# Mutating a nanobody against a Cupriavidus VOC family protein

The target is a VOC family protein from Cupriavidus, or possibly one domain of it. The site centres on the end of a helix and the loop leading into the next strand, with a second loop alongside.

Target sequence: MFYGVLHSVFKITLSGGKMFKQTSMRFTHLGIYVRDLRTMVEFYTREFGLLVTDEGIGSTGPRGAFLTGDPAEHHQLVFVEGRDETSKPTTNQISFLIEDLAALRTYAKHCVEDGIPVLLTKNHGNAWSIYIKDPDGNTVEVYCHSPWYIPQPCGKPLDLSASESEILEQTEVLVRATPGWMTREEWLLSMKERLK

Starting nanobody sequence: QVQLVESGGGLVQAGGSLRLSCAASGSTFPIQALGWYRQAPGKQREVVATSLLGGFIYYADSVKGRFTISRDNDKNTVDLQMNNLKPEDTADYYCRAVTYDRSGTRYDYWGQGTQVTVSS

Predicted structure:
Amino acid sequence: MFYGVLHSVFKITLSGGKMFKQTSMRFTHLGIYVRDLRTMVEFYTREFGLLVTDEGIGSTGPRGAFLTGDPAEHHQLVFVEGRDETSKPTTNQISFLIEDLAALRTYAKHCVEDGIPVLLTKNHGNAWSIYIKDPDGNTVEVYCHSPWYIPQPCGKPLDLSASESEILEQTEVLVRATPGWMTREEWLLSMKERLK
Amino acid sequence: QVQLVESGGGLVQAGGSLRLSCAASGSTFPIQALGWYRQAPGKQREVVATSLLGGFIYYADSVKGRFTISRDNDKNTVDLQMNNLKPEDTADYYCRAVTYDRSGTRYDYWGQGTQVTVSS
């Protein structure tokens, strides 16, 4: 069926202004409000292997905890008590990188065995992901990189109980059918050039 | 305190079928995972199939396409339909339930087990 339709894609156009170029900055940590500090700390240390580096209480302020999985950073995540019981989440997702597909498949099996609330698993083409809920109802992603890049967004069904070779084959089919694909190595080189 | 009652095990010829059933009772908190594990002689207990409360289902690779798990959240029952059984499926089969209390503490509950023997 033909519709004489304008096929347009909305693209974000950035205004031209001076960029700060004095030093490179790296994102290092995020703080979020939590409903129950103990529950959230226990979940994130148990599930993601984070260490509590310090806990703090202001004289009249809320309790908080600092968590990291990176020895070079005192914290990657800060939990502060004070999230309203009825508030909607403002954080779309929190994401953890896991080392490879074998580890991700093992983590998925762990989630099932421990009854962690799994929302879905997805093949992004450039990454494989499992999405879970934390005790506050935030979406948490555990993911690893595939050998490829494809333009995002992309999210196809993923069965993490399938063998690694099956997952790799399915991903390669998806990738090679998607205009703009490249190897992850090519993507990383292009990004290194663009971020200079 | 969650109690699990299993039924349906037995002796069957290779290529045959069995249906295991498990009923959970006494749960104060939602049962997050309800499923089946097995232990063959001399082997460690392993997951066979598990159904999460939200509908996510996991099958061990060795049983995919042959076994089907079904869960009824209203009755807190979980069944395992086992088709095309092989001698290597011979094991004690255990129903397992996982709950979390309000503080996030995990509780594991196990049935007494039911023996499945697959003869050649």
């Amino acid at each position: 069926m033909f519709y004489g339709v304008l096929h347009s894609v909305f693209k974000i156009t950035l205004s031209g202004g001076k960029m700060f170029k004095q030093t490179s900055m790296r994102f290092t940590h995020l703080g979020i409000y939590v409903r129950d500090l103990r529950t959230m700390v226990e979940f994130y240390t148990r599930e993601f292997g984070l260490l509590v580096t310090d806990e703090g209480i202001g004289s009249t302020g809320p309790r908080g905890a600092f968590l990291t999985g990176d020895p070079a950073e005192h914290h990657q995540l800060v939990f502060v008590e004070g999230r309203d019981e009825t508030s909607k989440p403002t954080t779309n997702q929190i994401s953890f990188l896991i080392e490879d597909l074998a580890a991700l498949r093992t983590y998925a099996k762990h989630c099932v065995e421990d009854g962690i609330p799994v929302l879905l698993t997805k093949n992004h083409g450039n990454a494989w992901s499992i999405y879970i809920k934390d005790p506050d109802g935030n979406t948490v992603e555990v993911y690893c990189h595939s050998p490829w890049y494809i333009p995002q967004p992309c999210g196809k069904p993923l069965d993490l109980s399938a063998s690694e070779s099956e997952i790799l084959e399915q991903t390669e089919v998806l990738v090679r059918a998607t205009p703009g694909w490249m190897t992850r190595e090519e993507w990383l080189l292009s990004m290194k050039e663009r971020l200079k | 305190q969650v109690q699990l009652v299993e039924s349906g095990g037995g002796l069957v010829q290779a290529g045959g079928s069995l249906r295991l059933s498990c009923a959970a009772s006494g749960s104060t908190f939602p049962i997050q995972a309800l499923g089946w594990y097995r232990q063959a002689p001399g082997k460690q207990r392993e997951v066979v199939a598990t159904s999460l409360l939200g509908g996510f289902i996991y099958y061990a690779d060795s049983v995919k396409g042959r076994f089907t798990i079904s869960r009824d959240n209203d009755k807190n029952t979980v069944d395992l339909q086992m088709n095309n059984l092989k001698p290597e499926d011979t094991a004690d089969y255990y129903c397992r339930a996982v709950t979390y209390d309000r503080s996030g503490t995990r509780y594991d509950y196990w049935g007494q087990g039911t023996q499945v023997t697959v003869s050649s």

Every structure and effect on binding described here is a computed guess, presumably reasonable but never measured. Numbering is sequential along each chain, with no antibody scheme, and residues belong to the nanobody unless labelled as the target's.

At the start, CDR2 covers the hydrophobic target residues V112 and V118, CDR3 meets the acidic helix end at target E113 and D114, and framework K64 pairs with target D159. Each variant is compared with its parent, the best design so far.

## F56L + Y59E + Y100F

In CDR2, F56 lies against target V112, V118 and T121, and Y59 grazes target S161. In CDR3, Y100 hydrogen-bonds to the backbone of target D114. The variant ranks far lower and has no reliable pose. Reduced hydrophobic cover or a missing hydroxyl could be responsible.

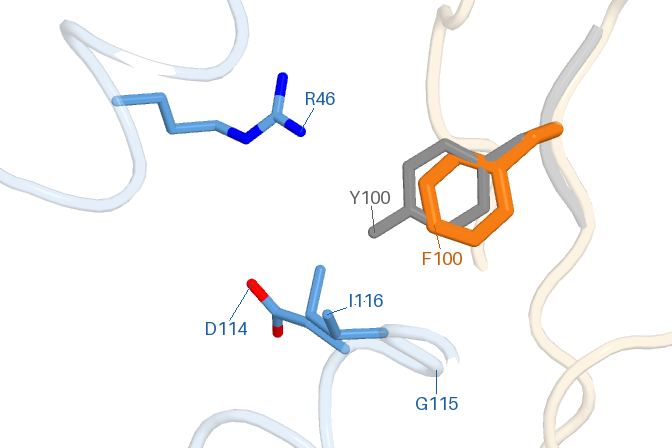
Y100F is overlaid on the parent's pose, with the old side chain gray, the new one orange and target R46, D114, G115 and I116 blue. In every panel, a dashed line is a polar contact in that particular model; the text follows the consensus of the predictions, so the two can differ.

## Q32E + R106K

Q32 in CDR1 rests on target G115, and R106 in CDR3 forms a salt bridge with target D114. The predicted loss is large. E32 moves to target P117, K106 keeps the bridge, and L52 loses target G115. These modest changes do not explain so steep a drop.

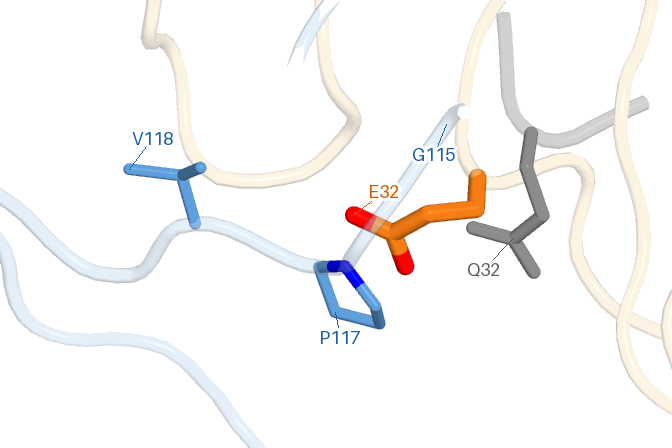
Q32E is shown with target G115, P117 and V118.

## V98E + S103H

Both CDR3 residues make only glancing contact, V98 with target E113 and D114, and S103 with target T39 and E42. By the score, the variant is far inferior, and its placement is uncertain. A glutamate beside two target acids plausibly causes repulsion.

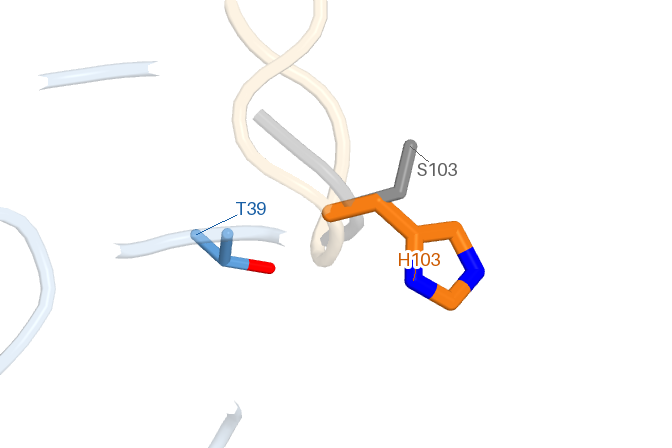
S103H is overlaid on the parent's pose near target T39.

## Q32S + A33S + R96N + G104Q

Q32 touches target G115, A33 brushes target V112 and G115, and G104 just reaches target R46. R96 hydrogen-bonds to the backbone of target E113. A large predicted loss follows, with no dependable pose. Asparagine may be too short to replace that bond, though any of the four mutations could contribute.

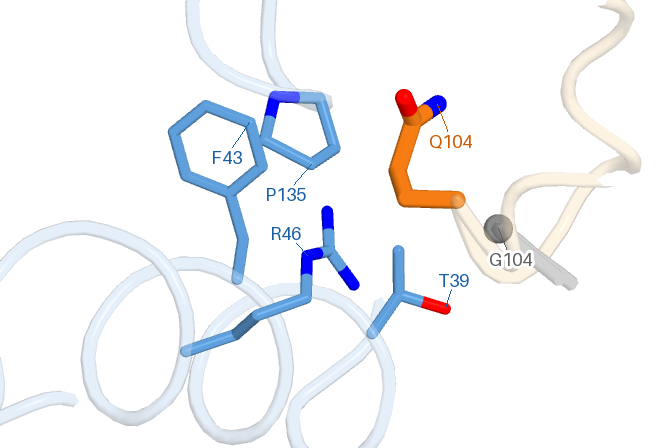
G104Q is placed on the parent's pose with target T39, F43, R46 and P135.

## R96H + V98H

These CDR3 neighbours face the helix end, where R96 bonds to the target E113 backbone and V98 skims target E113 and D114. The variant ranks far lower and cannot be placed reliably. Histidine, shorter than arginine and mostly neutral, probably suits this acidic patch less well.

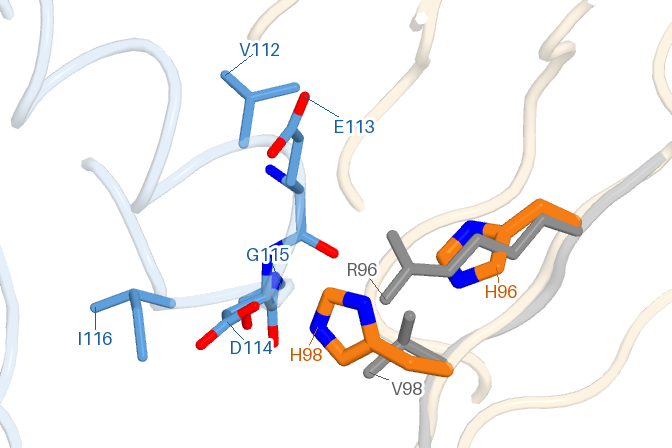
R96H and V98H are overlaid on the parent's pose beside target V112 through I116.

## T50D + Y58F

T50 and Y58 of CDR2 both lean on target V112, and Y58 also meets target K109 and S161. The result is a large predicted loss, without a trustworthy pose. Burying aspartate against valine is likely costly because the charge must shed water, and the effect of removing the hydroxyl cannot be separated from that.

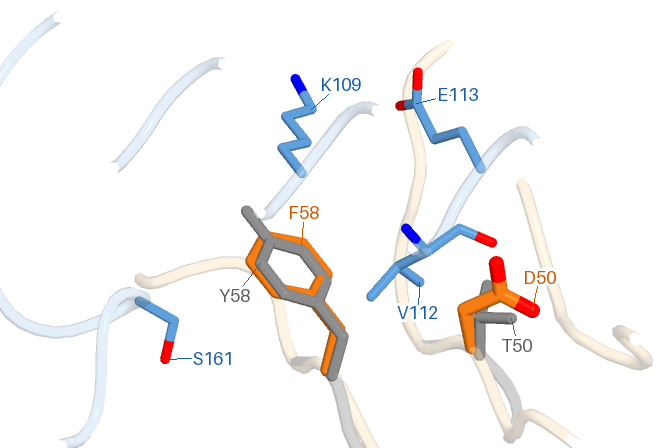
T50D and Y58F are set on the parent's pose with target K109, V112, E113 and S161.

## Q32M + S103T

Q32 sits against target G115, while S103 lightly touches target T39 and E42. This variant ranks higher and becomes the parent. M32 keeps the contact, T103 has no steady partner, and framework V47 leaves target K109. Flexible, nonpolar methionine may settle comfortably against glycine, but the contacts offer no clear explanation.

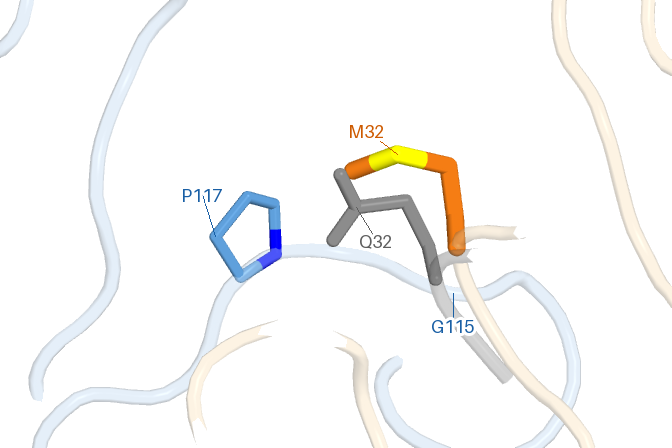
Q32M is shown beside target G115 and P117.

## M32E + T103R

M32 contacts target G115, and T103 has no lasting contact. The variant is inferior by the score. E32 stays on target G115, R103 makes a backbone hydrogen bond with target T39, and D61 trades proximity to target E166 for a salt bridge with target R105. Y59 loses its backbone bond to target S161. This mixed exchange leaves the cause unclear.

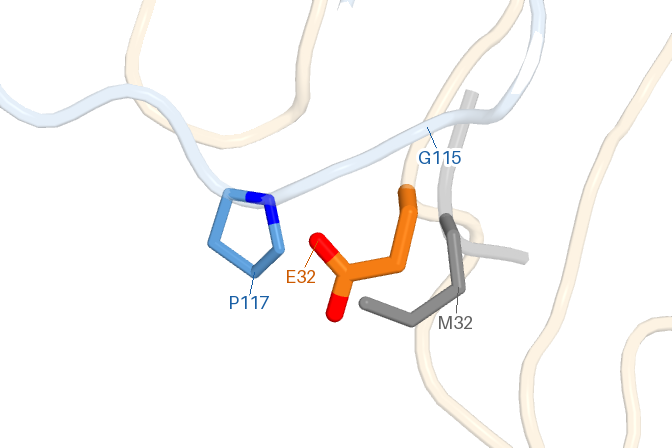
M32E appears with target G115 and P117.

## T50W + V98T + Y100N + R106K

T50 touches target V112, V98 grazes the helix end, and Y100 and R106 both hold target D114. The predicted loss is large, and no convincing pose emerges. Tryptophan may crowd the CDR2 face, while asparagine gives up the broad surface of a ring.

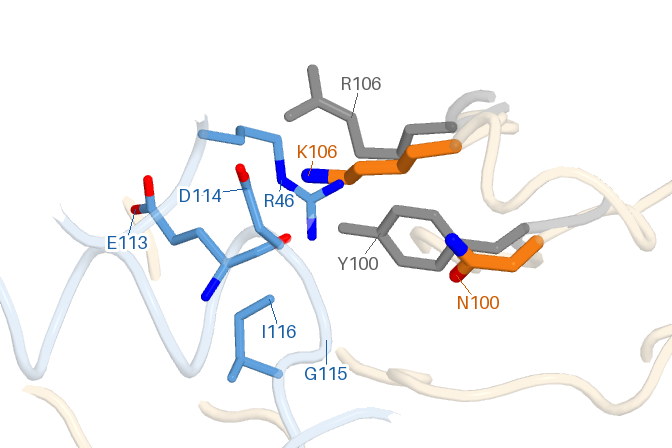
Y100N and R106K are overlaid on the parent's pose near target R46 and E113 through I116.

## T103R + R106K

T103 lacks a steady partner, whereas R106 pairs with target D114. The variant ranks lower. K106 preserves the salt bridge, but R103 lands near target R38, and Y59 loses its bond to target S161. Repulsion between the arginines may count against this pose.

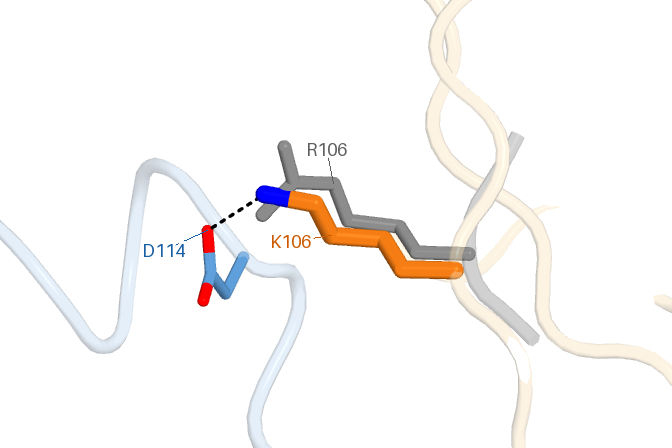
R106K is shown with target D114.

## M32E + L52F + T103R

M32 rests on target G115, L52 in CDR2 covers target V112, G115 and V118, and T103 is unengaged. The ranking is essentially unchanged, so the parent stays.

E32 meets target P117 and forms a salt bridge with target K133, while R103 bridges to target D36 and bonds to target T39. F52 and Y100 gain target P117, and V98 and Y100 gain target G115, but T50 and F56 leave target V112. Only L52F separates this variant from the inferior M32E + T103R, so phenylalanine helps in this setting, probably by covering more of the hydrophobic loop.

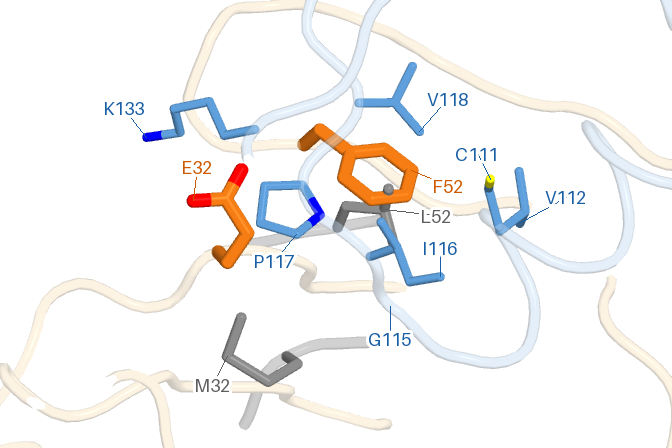
L52F and M32E are shown with target V112, G115, P117, V118 and K133.

## F56I + Y58L + G104E

F56 covers target V112 and V118, Y58 lies along target K109, V112 and S161, and G104 skims target E42 and R46. The variant is far inferior by the score, with its pose unresolved. Branched aliphatic side chains may be poor substitutes for two flat rings, although the added charge could also matter.

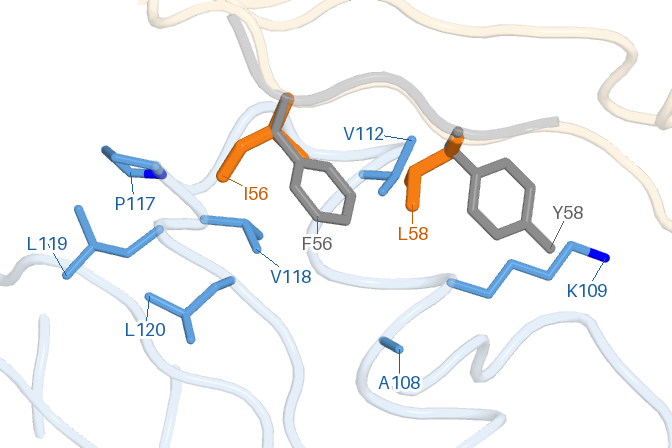
F56I and Y58L are placed on the parent's pose near target K109, V112 and V118.

## Y58M + Y59F + Y100L

Y58 touches target K109, V112 and S161, the Y59 backbone bonds to target S161, and Y100 bonds to the target D114 backbone. Replacing all three brings a large predicted loss and an uncertain pose. Positions 58 and 100 seem the likelier causes, since phenylalanine at 59 retains both ring and backbone.

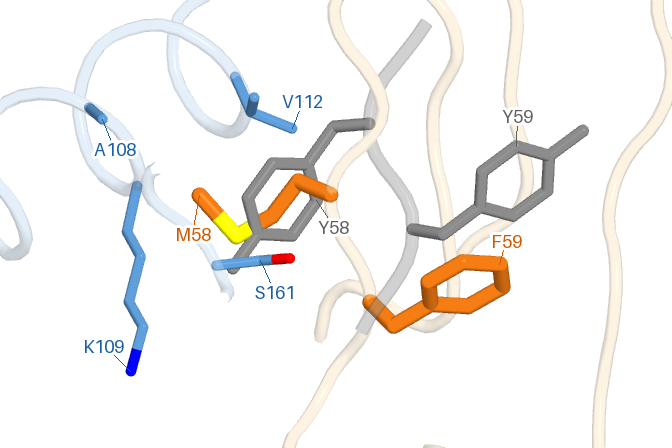
Y58M and Y59F appear with target A108, K109, V112 and S161.

## M32R + L52Y

M32 and L52 share target G115, and L52 also touches target V112 and V118. The variant ranks far lower, with no credible placement. Tyrosine may push a hydroxyl into a nonpolar patch, or arginine may fit poorly against the loop.

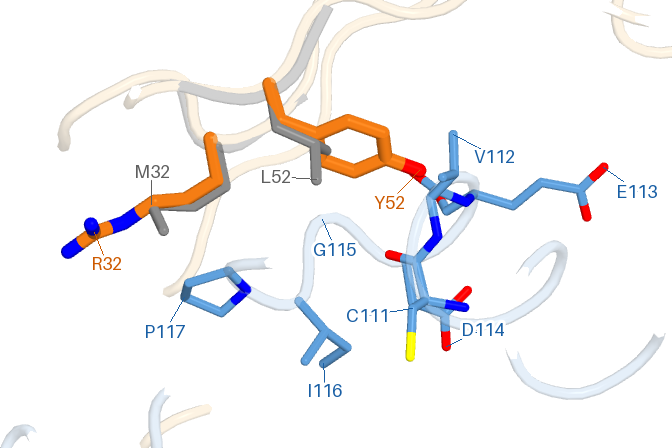
L52Y and M32R are overlaid on the parent's pose along target C111 through P117.

## F56L + Y58N + V98A + Y100S

F56 and Y58 flank target V112, while V98 grazes target D114 and Y100 bonds to its backbone. The outcome is a large predicted loss, and the pose is unreliable. All four side chains shrink, which probably strips contact surface from CDR2 and CDR3 together.

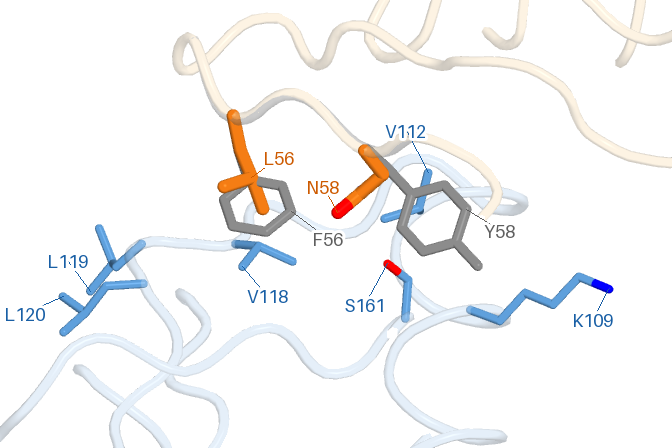
F56L and Y58N are set on the parent's pose near target K109, V112, V118 and S161.

## M32E + T103R + T105R

M32 lies on target G115, and neither CDR3 threonine has a steady contact. Superior by the score, this variant becomes the parent.

The pose shifts. R103 forms salt bridges with target D36 and E85, E32 and Y100 meet target P117, Y100 bonds to the target G115 backbone, and V47 reaches target E113. Y59 loses its bond to target S161, and K64 its bridge to target D159. Comparison with M32E + T103R isolates T105R as the difference, yet the new R105 only brushes target T39. Its effect is presumably indirect, perhaps favoring a pose in which R103 reaches the acids.

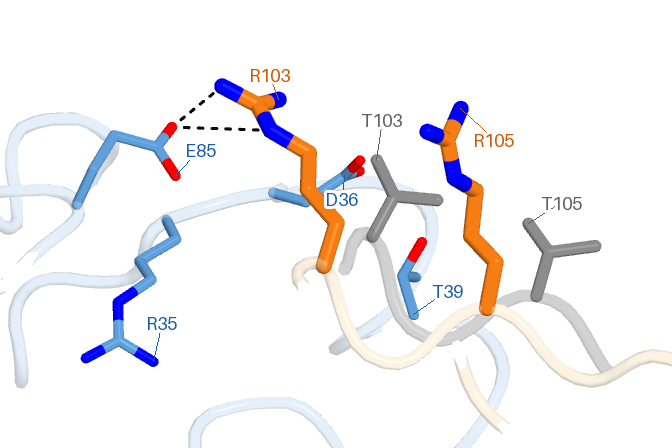
T103R and T105R are shown with target R35, D36, T39 and E85, with the old binder laid onto the new pose.

## L52F + L53I + G54S + R106K

L52 covers target V112, G115 and V118, while L53 and G54 have no steady contacts. R106 bridges to target D114 but sits near the like-charged target R46. The variant brings a predicted gain, and all four mutations carry forward.

F52 spans target V112, P117 and V118, S54 hydrogen-bonds to the backbone of target V118 and L119, and I53 stays unengaged. K106 holds target D114 without the close approach to target R46. K64 regains target D159 and V98 meets target G115, while T50 and F56 leave target V112 and Y58 leaves target K109. Broader cover, new backbone bonds and less repulsion may all contribute.

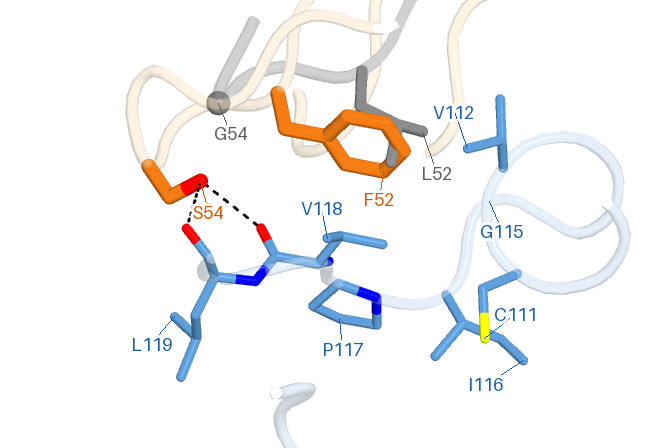
L52F and G54S appear with target V112, G115, P117, V118 and L119.

## Y58I + Y100V + R103N + K106L

Y58 rests on target V112, Y100 engages target G115 and P117, and R103 and K106 pair with target D36 and D114, respectively. The variant ranks far lower and has no dependable pose. Removing two rings and both charges likely takes away several anchors at once.

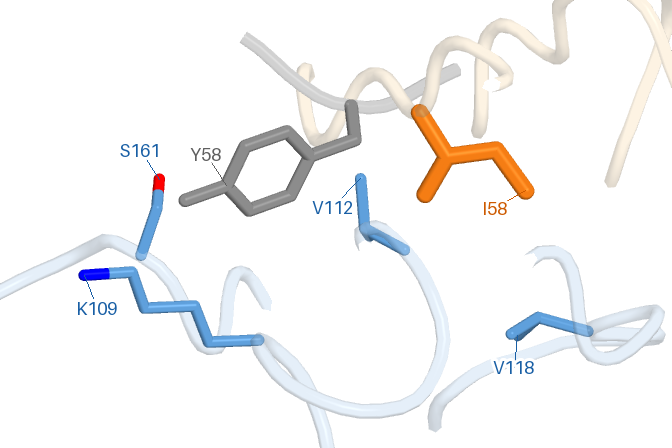
Y58I is shown with target K109, V112, V118 and S161.

## The resulting design

The best design carries Q32E + L52F + L53I + G54S + S103R + T105R + R106K. It ranks far higher than the start, and its interface is predicted with confidence.

Final sequence: QVQLVESGGGLVQAGGSLRLSCAASGSTFPIEALGWYRQAPGKQREVVATSFISGFIYYADSVKGRFTISRDNDKNTVDLQMNNLKPEDTADYYCRAVTYDRRGRKYDYWGQGTQVTVSS

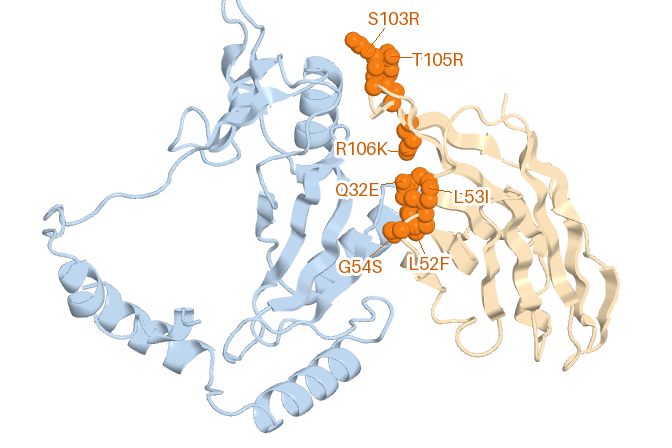
The whole final complex shows the target in pale blue, the binder in pale orange and the side chains that differ from the start as orange spheres.

## What this target wants from a binder

The predictions favor aromatic cover over target V112, P117 and V118, supplied by F52, F56, Y58 and Y100. Around it they favor hydrogen bonds to the target's backbone, from S54 to target V118 and L119, from R96 to target E113, and from Y100 to target G115. Positive side chains suit the surrounding acids: R103 for target D36, lysine or arginine at 106 for target D114, and K64 for target D159.

The predictions argue against shrinking the rings at 56, 58 and 100, replacing R96, or putting charge or bulk at 50 and 98, although each warning rests on combined mutations. Context matters too. E32, R103 and K106 all occur in lower-ranked variants as well as in the best design, so a charged residue is best judged together with its neighbours and the pose they produce.